Reading an antibody interface on a DUF2470 protein

The surface this antibody covers on its target, a DUF2470 domain-containing protein from Salinibacterium, is almost entirely helical. It presents aromatic and aliphatic side chains alongside arginines and acidic residues.

Target sequence: MSTFSDDVVTAITNYMNTSQPGITLQIVRALGGVADAESATMTSFDEKRAVFTATVAGQESRVEVPWSHELHSRDEVRADLFLLYERATAAQGN

Starting antibody Fv: VH: EVQLLESGGGLVRPGGSLRLSCAASEFTFRIFLFVWVRQAPGKGLEWVSAINLFDGSTYYADSVKSRFTISRDNSKNTLYLQMNSLRAEDTAVYYCARDYGLIGVELDLWGRGTLVTVSS VL: QSVLTQPPSVSAAPGQKVAVSCSGSSSDTGSGLVSWYQQLPGTAPKLLIYDNNKRPSGIPDRFSGSKSGTSATLGITGLQTGDEADYYCGTDGGDGHRVVFGGGTRLTVL

Folding the sequences together gives this model.
Amino acid sequence: MSTFSDDVVTAITNYMNTSQPGITLQIVRALGGVADAESATMTSFDEKRAVFTATVAGQESRVEVPWSHELHSRDEVRADLFLLYERATAAQGN
Amino acid sequence: EVQLLESGGGLVRPGGSLRLSCAASEFTFRIFLFVWVRQAPGKGLEWVSAINLFDGSTYYADSVKSRFTISRDNSKNTLYLQMNSLRAEDTAVYYCARDYGLIGVELDLWGRGTLVTVSS
Amino acid sequence: QSVLTQPPSVSAAPGQKVAVSCSGSSSDTGSGLVSWYQQLPGTAPKLLIYDNNKRPSGIPDRFSGSKSGTSATLGITGLQTGDEADYYCGTDGGDGHRVVFGGGTRLTVL
């Protein structure tokens, strides 16, 4: 059904949410169009985009951030997450 | 040929310094975590240090904290370990390793190791 | 202080099977994910098992891993003389950023 197994999606989303919540929030603020997000979690992804939930004043909204291209492997997801981080950081003047 | 290759080991007196290098080839270096692991003669594996991929945060075993500094140069695909105030108990083969895991430990690529001997 | 306990040695004849244990406290097993490494004499370690029970490409299925609670097991079936090596378990140490290795187990194939 999807390009990525549930195990791969769970591992990567859990890593982003537990180990990199600050980077996850930066991606949502800078690339997801929710500049005033107070928190964010990565909820899933497929070959075309990463999916997040952003929270503003207790209200949740779904946020999608496209990958740079259609992804076909765990290696490509790892590389494109790093690309999202670089783009989010550059957008915030860092 | 995906590989890691350590260099910079040698004989040094107690209190001296060495810098180890770990050259990576044929994979995208900047998107991985890296560790240094050492093995004293006849002993088991001991984690020494790690450097994270996103923010470059560094971590150290208590036995080397403040004396060793891990760093990376993504433009040269090279990992470093600066070792200062060396002691006899630092004598070991030093391995660099790539950590493929985002959760848990998955050291899927190891160098051949470089020997550091600290002796008067 | 994180400690993973492995038996210092195990032995079995060619063609037989053996299990190598790795146990620690709840704080020592970290994320709950255990990896296993083989070190042949005079060589660098090699990853055998990750995420408790998964094999990297190129590792034959006679190597297996399991975990129950804070105890993990590496299983090796159809033993060959080339399996004589030291075997280490490893975890993230409970704090998510360091690596904890077991003391190692020497396998002798008689």

All the structures and binding effects described here are computed, and none is measured. HC and LC mark the antibody's heavy and light chains, each numbered sequentially as shown. Every step mutates the incumbent, the best design so far.

In the starting model, HC I31, L53 and F54 gather around target F82, while HC F32 and L102 lie against target R78. Salt bridges join HC R30 to target E86 and HC E106 to target R74.

1. What happens when HC L53Y puts an aromatic ring into CDR-H2? Predicted affinity stays about the same, and the starting design remains the incumbent. The leucine rests on target F82, and the tyrosine keeps that contact while also reaching target R78. Elsewhere, HC L102 picks up target I12, but HC I31 loses its backbone hydrogen bond to target R78. The gains and the loss may simply cancel.

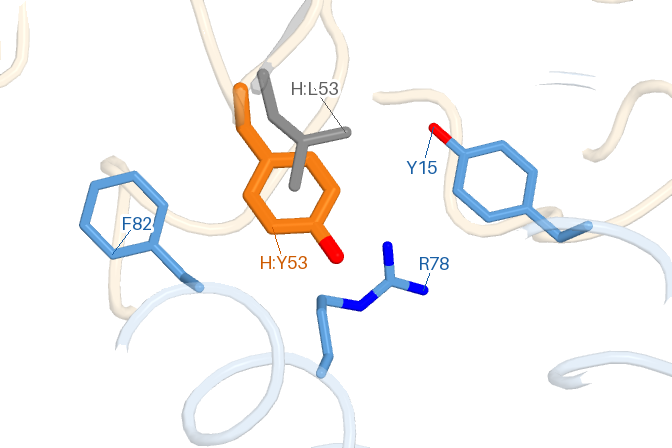
HC L53Y is shown near target Y15, R78 and F82, with the old side chain gray, the new one orange and the target's residues blue. Throughout, dashed lines are the polar contacts of just the one model drawn; a bond that most other predictions lack is treated as absent in the text.

2. How does CDR-H1 respond to HC R30Y + F32A? The pair is predicted to impair binding and is dropped. In the incumbent, the arginine pairs with target E86 and the phenylalanine lies against target R78. Tyrosine has no positive charge and alanine has no ring, so either loss could matter. The variant cannot be placed reliably on the target, which leaves its contacts unknown.

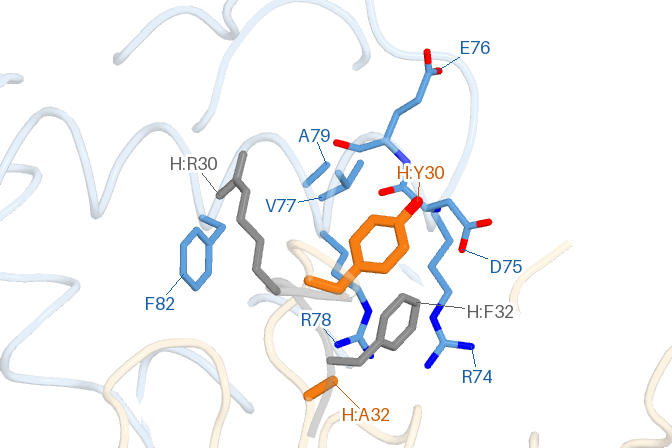
HC R30Y + F32A is overlaid on the earlier pose, with target residues including R74, D75, R78 and F82.

3. Does it matter if LC K54R exchanges one positive side chain for another in CDR-L2? The modelled interaction is essentially unchanged, and the lysine stays. It has no consistent contact with the target, and the arginine only grazes target S5. A conservative change at the rim probably has little to act on.

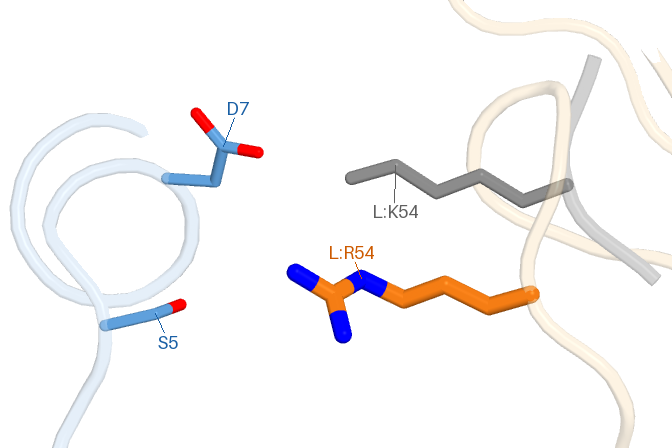
LC K54R is shown with target S5 and D7.

4. What about adding rings to CDR-H2 and CDR-H3 with HC N52Y + I103F? This is a poorer predicted binder, so the incumbent stands. The asparagine makes only glancing contact with target Y15 and Q20, as the isoleucine does with target A11. Light contact need not mean spare room, and the rings may crowd the interface. With no dependable model of the new complex, we cannot confirm that or blame either mutation alone.

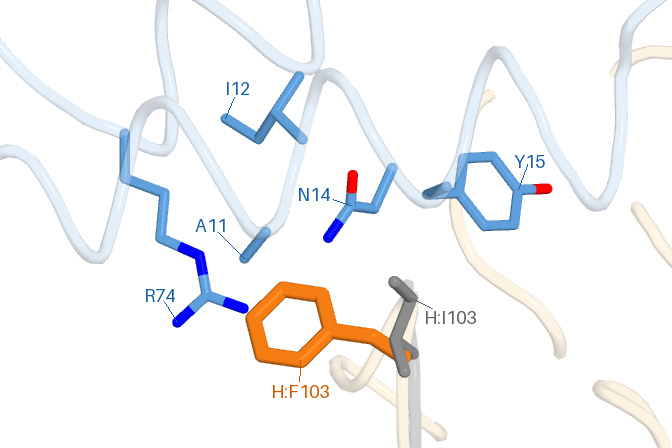
HC I103F is overlaid on the earlier pose, with target A11, I12, N14, Y15 and R74.

5. What follows when HC D99K reverses a charge in CDR-H3? Predicted affinity decreases, and the mutation is discarded. The aspartate only brushes target R78, and the lysine variant has no well-defined binding arrangement. A positive charge may be unwelcome near that arginine, or lysine may disturb the shape of the loop.

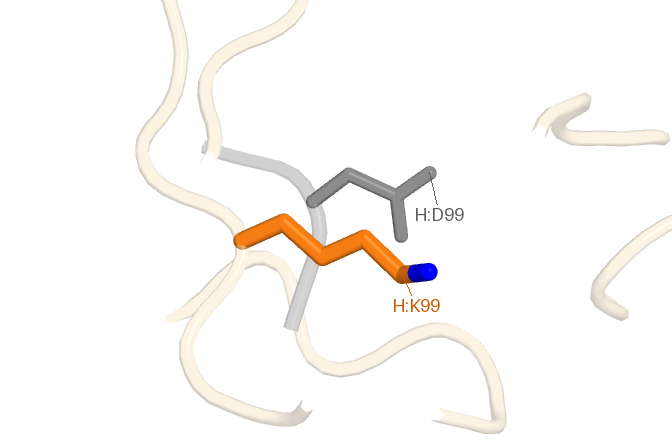
HC D99K is shown with no target residue close enough to draw.

6. And if the same position becomes uncharged, with HC D99L? Predicted binding is about level with the incumbent, which keeps its aspartate. The leucine gives up the faint contact with target R78 and finds no regular partner. The negative charge therefore looks dispensable, which suggests that the trouble in step 5 comes from introducing lysine.

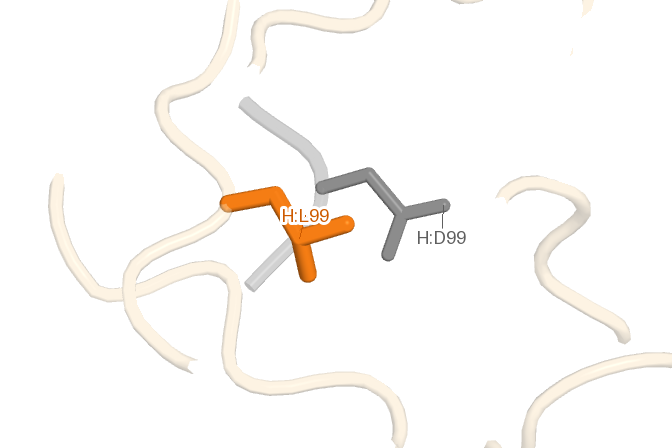
HC D99L is shown with no target residue within drawing range.

7. Suppose CDR-H1 loses a ring and CDR-H3 gains one, through HC F32Q + L102F? The modelled interface deteriorates, and neither mutation is kept. Both original residues press against target R78, and the leucine also meets target Y15. Glutamine may cover the arginine less well, or phenylalanine may be too bulky for the leucine's place. The variant's placement is too uncertain to decide between these readings.

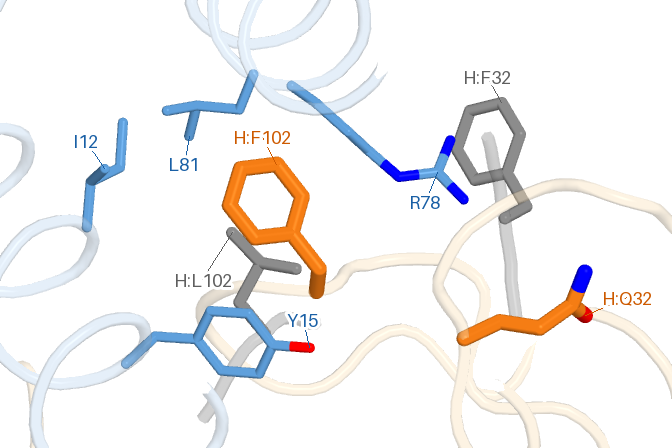
HC F32Q + L102F is shown with target I12, Y15, R78 and L81.

8. What comes of replacing two phenylalanines with HC F32D + F54L? The modelled interaction gets weaker, so both rings stay. HC F54, in CDR-H2, nestles among target Q20, I23, F82 and Y85, a largely hydrophobic patch that leucine may fill less well. An aspartate at HC 32 could in principle pair with target R78, but it sacrifices the ring that lies against that residue. No trustworthy structure emerges, and the two effects cannot be separated.

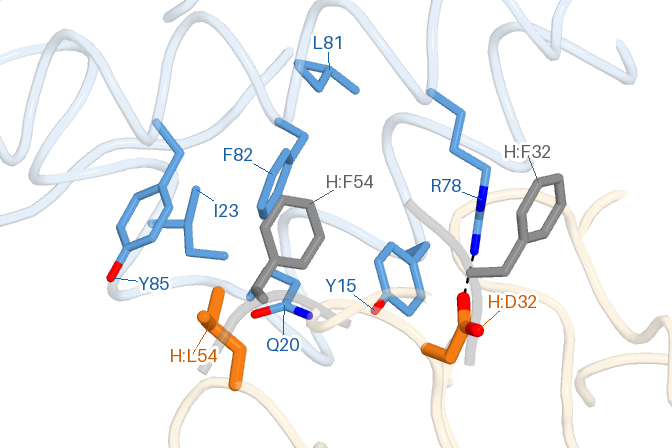
HC F32D + F54L is shown with target residues including Q20, I23, R78, F82 and Y85.

9. What does removing a single hydroxyl from CDR-H3 do, as in HC Y100F? Predicted affinity increases, and this variant becomes the incumbent. The tyrosine's hydrogen bond to target D75 disappears, but the ring still rests on that residue and the backbone still bonds to target R78. HC L53 also gains contact with target R78. A hydrogen bond must repay the cost of taking its partners out of water, and perhaps this one does not. A small resettling of the interface could also contribute.

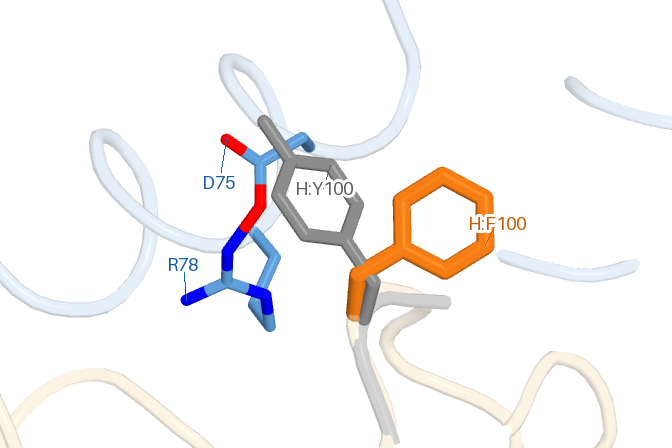
HC Y100F is shown with target D75 and R78, the old binder overlaid on the new pose.

10. How much changes when LC D51T takes an acid out of CDR-L2? Predicted affinity hardly moves, and the mutation is not carried forward. The aspartate lies against target R74 and forms a salt bridge with it, whereas the threonine merely skims target D7. HC I31 also loses its backbone hydrogen bond to target R78. The contacts do not explain why these losses cost so little.

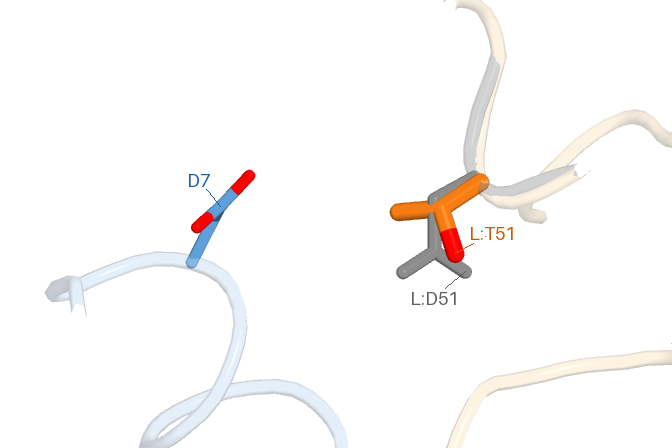
LC D51T is shown with target D7, the old binder overlaid on the new pose.

11. What if two isoleucines turn polar, with HC I31T + I103Q? The modelled interface improves greatly, and both mutations enter the incumbent. In CDR-H1, the threonine keeps the contact with target F82 and the backbone hydrogen bond to target R78, and adds a side-chain hydrogen bond to that arginine. In CDR-H3, the isoleucine sits against target A11, Y15 and R74 going into this step. The glutamine lets go of target R74, stays against the other two and bonds to the backbone of target A11. Meanwhile HC F100 gains target R74, HC L102 gains target I12, and HC F54 loses target M16. Adding hydrogen bonds while retaining most of the packing plausibly explains the gain, though neither mutation can claim it alone.

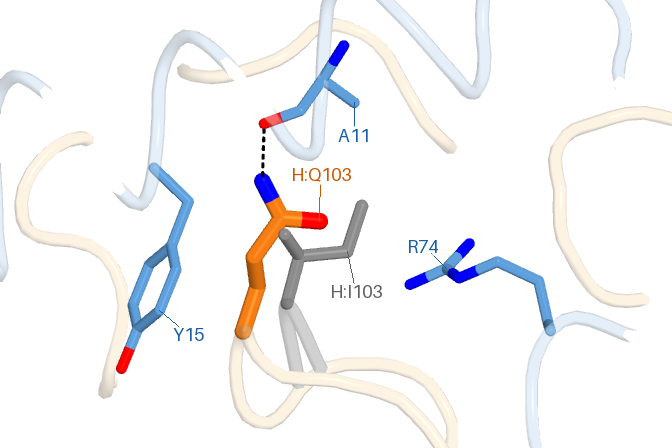
HC I103Q is shown with target A11, Y15 and R74.

12. Where does HC F32Y + E106D lead, adding a hydroxyl in CDR-H1 and shortening an acid in CDR-H3? It gives a comparable predicted binder, and the incumbent holds. The tyrosine stays against target R78 and adds hydrogen bonds to target D75 and R78, while the aspartate preserves the salt bridge to target R74. That arginine gains a backbone hydrogen bond from HC G101 but loses contact with HC F100. The new bonds may only just repay the loss of surrounding water.

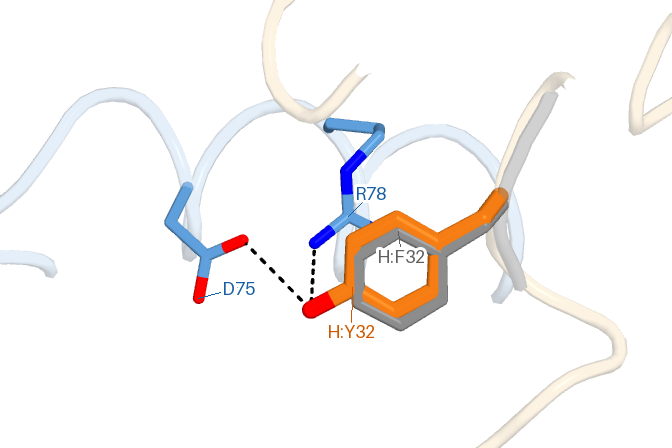
HC F32Y is shown with target D75 and R78.

13. What is the effect of making a CDR-H1 arginine hydrophobic, with HC R30I? Predicted affinity decreases sharply, and the arginine is retained. In the incumbent it both leans on target F82 and forms a salt bridge with target E86. Isoleucine keeps the first contact and loses the second. Because this mutation comes alone, it points to the charge pair as an important anchor, a reading that also fits step 2.

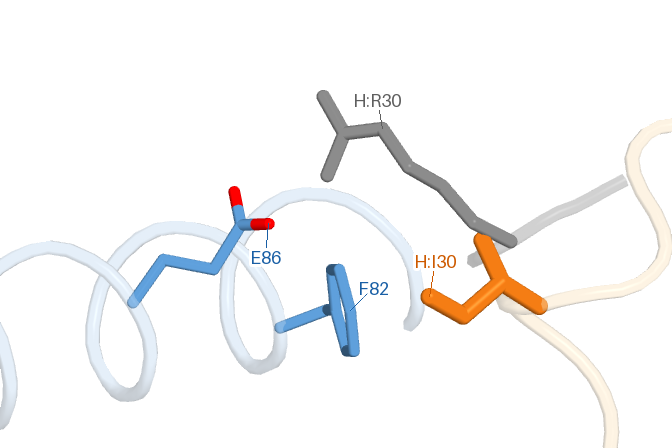
HC R30I is shown with target F82 and E86.

14. How does a charge reversal in CDR-L3, LC D95K, fare? It is predicted to improve binding and joins the incumbent. Aspartate and lysine make the same backbone hydrogen bond to target S19, and the lysine forms no new salt bridge. The visible change is nearby, where LC H97 now lies against target Y15 and hydrogen-bonds to it. The benefit may therefore be indirect, through the way the loop settles.

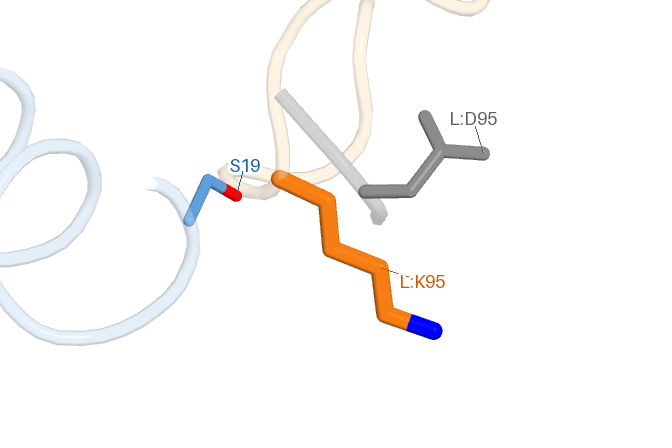
LC D95K is shown with target S19.

15. What do we get from HC E106D + LC G32L, a shorter acid in CDR-H3 and a larger residue in CDR-L1? The modelled interaction is about as strong as before, and the pair is set aside. Either acid bridges to target R74, and neither glycine nor leucine at LC 32 engages the target consistently. HC Q103 gains packing against target A11 and a hydrogen bond to target R74 in this comparison, without evident benefit. As in step 12, the acid's length seems to matter little.

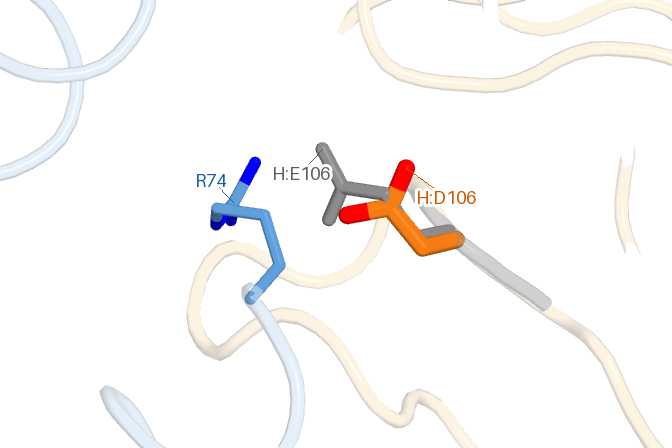
HC E106D is shown with target R74.

16. How does HC F32Y + LC G30A compare, with small additions to CDR-H1 and CDR-L1? Predicted binding is much the same, so the incumbent is unchanged. The tyrosine keeps the ring against target R78 and adds a hydrogen bond to it, and HC Q103 gains one to target R74. LC 30 has no lasting target contact in either form. Both variants carrying this tyrosine suggest that its hydroxyl is tolerated but adds little.

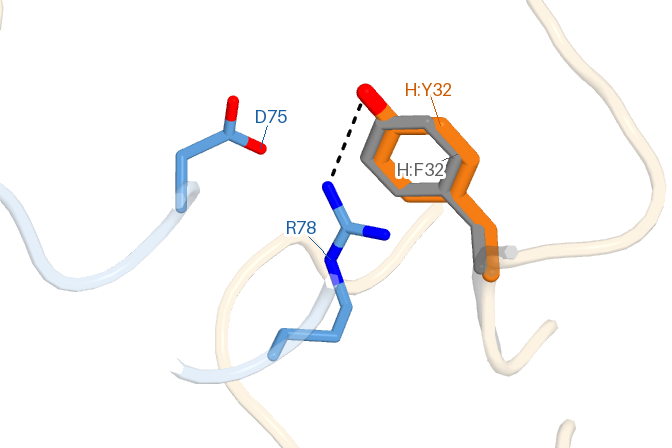
HC F32Y is drawn beside target D75 and R78.

17. What happens when HC L102V trims a carbon from CDR-H3? There is no appreciable change in predicted affinity, and the leucine remains. It touches target Y15, R78 and L81, while the valine reaches only the first two. The contact with target L81 thus appears to contribute little here.

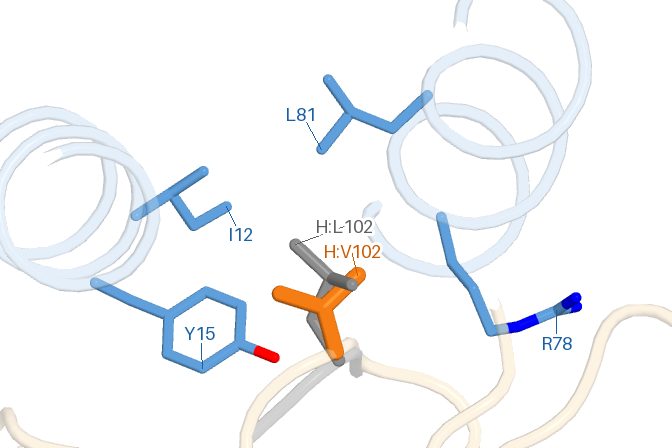
HC L102V is shown with target I12, Y15, R78 and L81.

The best design overall is the incumbent from step 14. It carries HC I31T + Y100F + I103Q and LC D95K, and it is a far better predicted binder than the starting antibody, with a confidently modelled interface.

Final sequence: VH: EVQLLESGGGLVRPGGSLRLSCAASEFTFRTFLFVWVRQAPGKGLEWVSAINLFDGSTYYADSVKSRFTISRDNSKNTLYLQMNSLRAEDTAVYYCARDFGLQGVELDLWGRGTLVTVSS VL: QSVLTQPPSVSAAPGQKVAVSCSGSSSDTGSGLVSWYQQLPGTAPKLLIYDNNKRPSGIPDRFSGSKSGTSATLGITGLQTGDEADYYCGTDGGKGHRVVFGGGTRLTVL

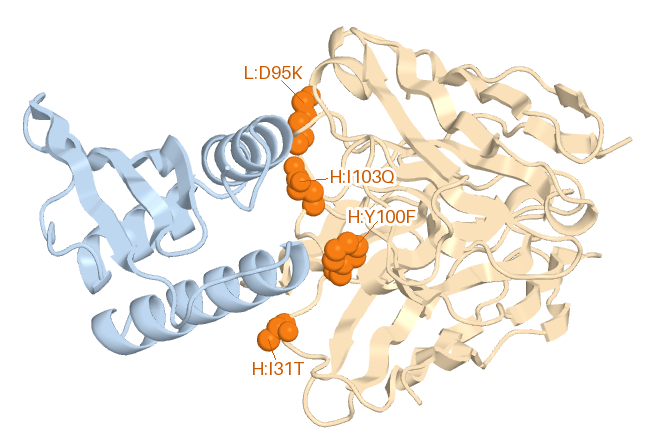
The whole final complex is shown with the target pale blue, the binder pale orange and the side chains that differ from the start as orange spheres.

What, then, does this target want from a binder? The predictions favor a heavy chain that wraps target R78 and F82, with an arginine at HC 30 to pair with target E86. They favor phenylalanine over tyrosine at HC 100. They are also consistent with keeping aromatic rings at HC 32 and 54 and a modest aliphatic residue at HC 102, although the evidence against alternatives there comes from paired mutations.

Around that core, the models favor threonine at HC 31 together with glutamine at HC 103, polar side chains that both pack and hydrogen-bond. They also favor lysine at LC 95, which comes with LC H97 engaging target Y15. Either acid at HC 106 can meet target R74, whose salt bridge with LC D51 appears dispensable.

The predictions argue against removing the charge at HC 30, placing lysine at HC 99, or installing rings at HC 52 and 103 together. Every pair that removes the ring at HC 32 also lowers predicted affinity. Extra hydrogen bonds alone bring no assured gain in these models, so each should be weighed against the packing and solvation it changes.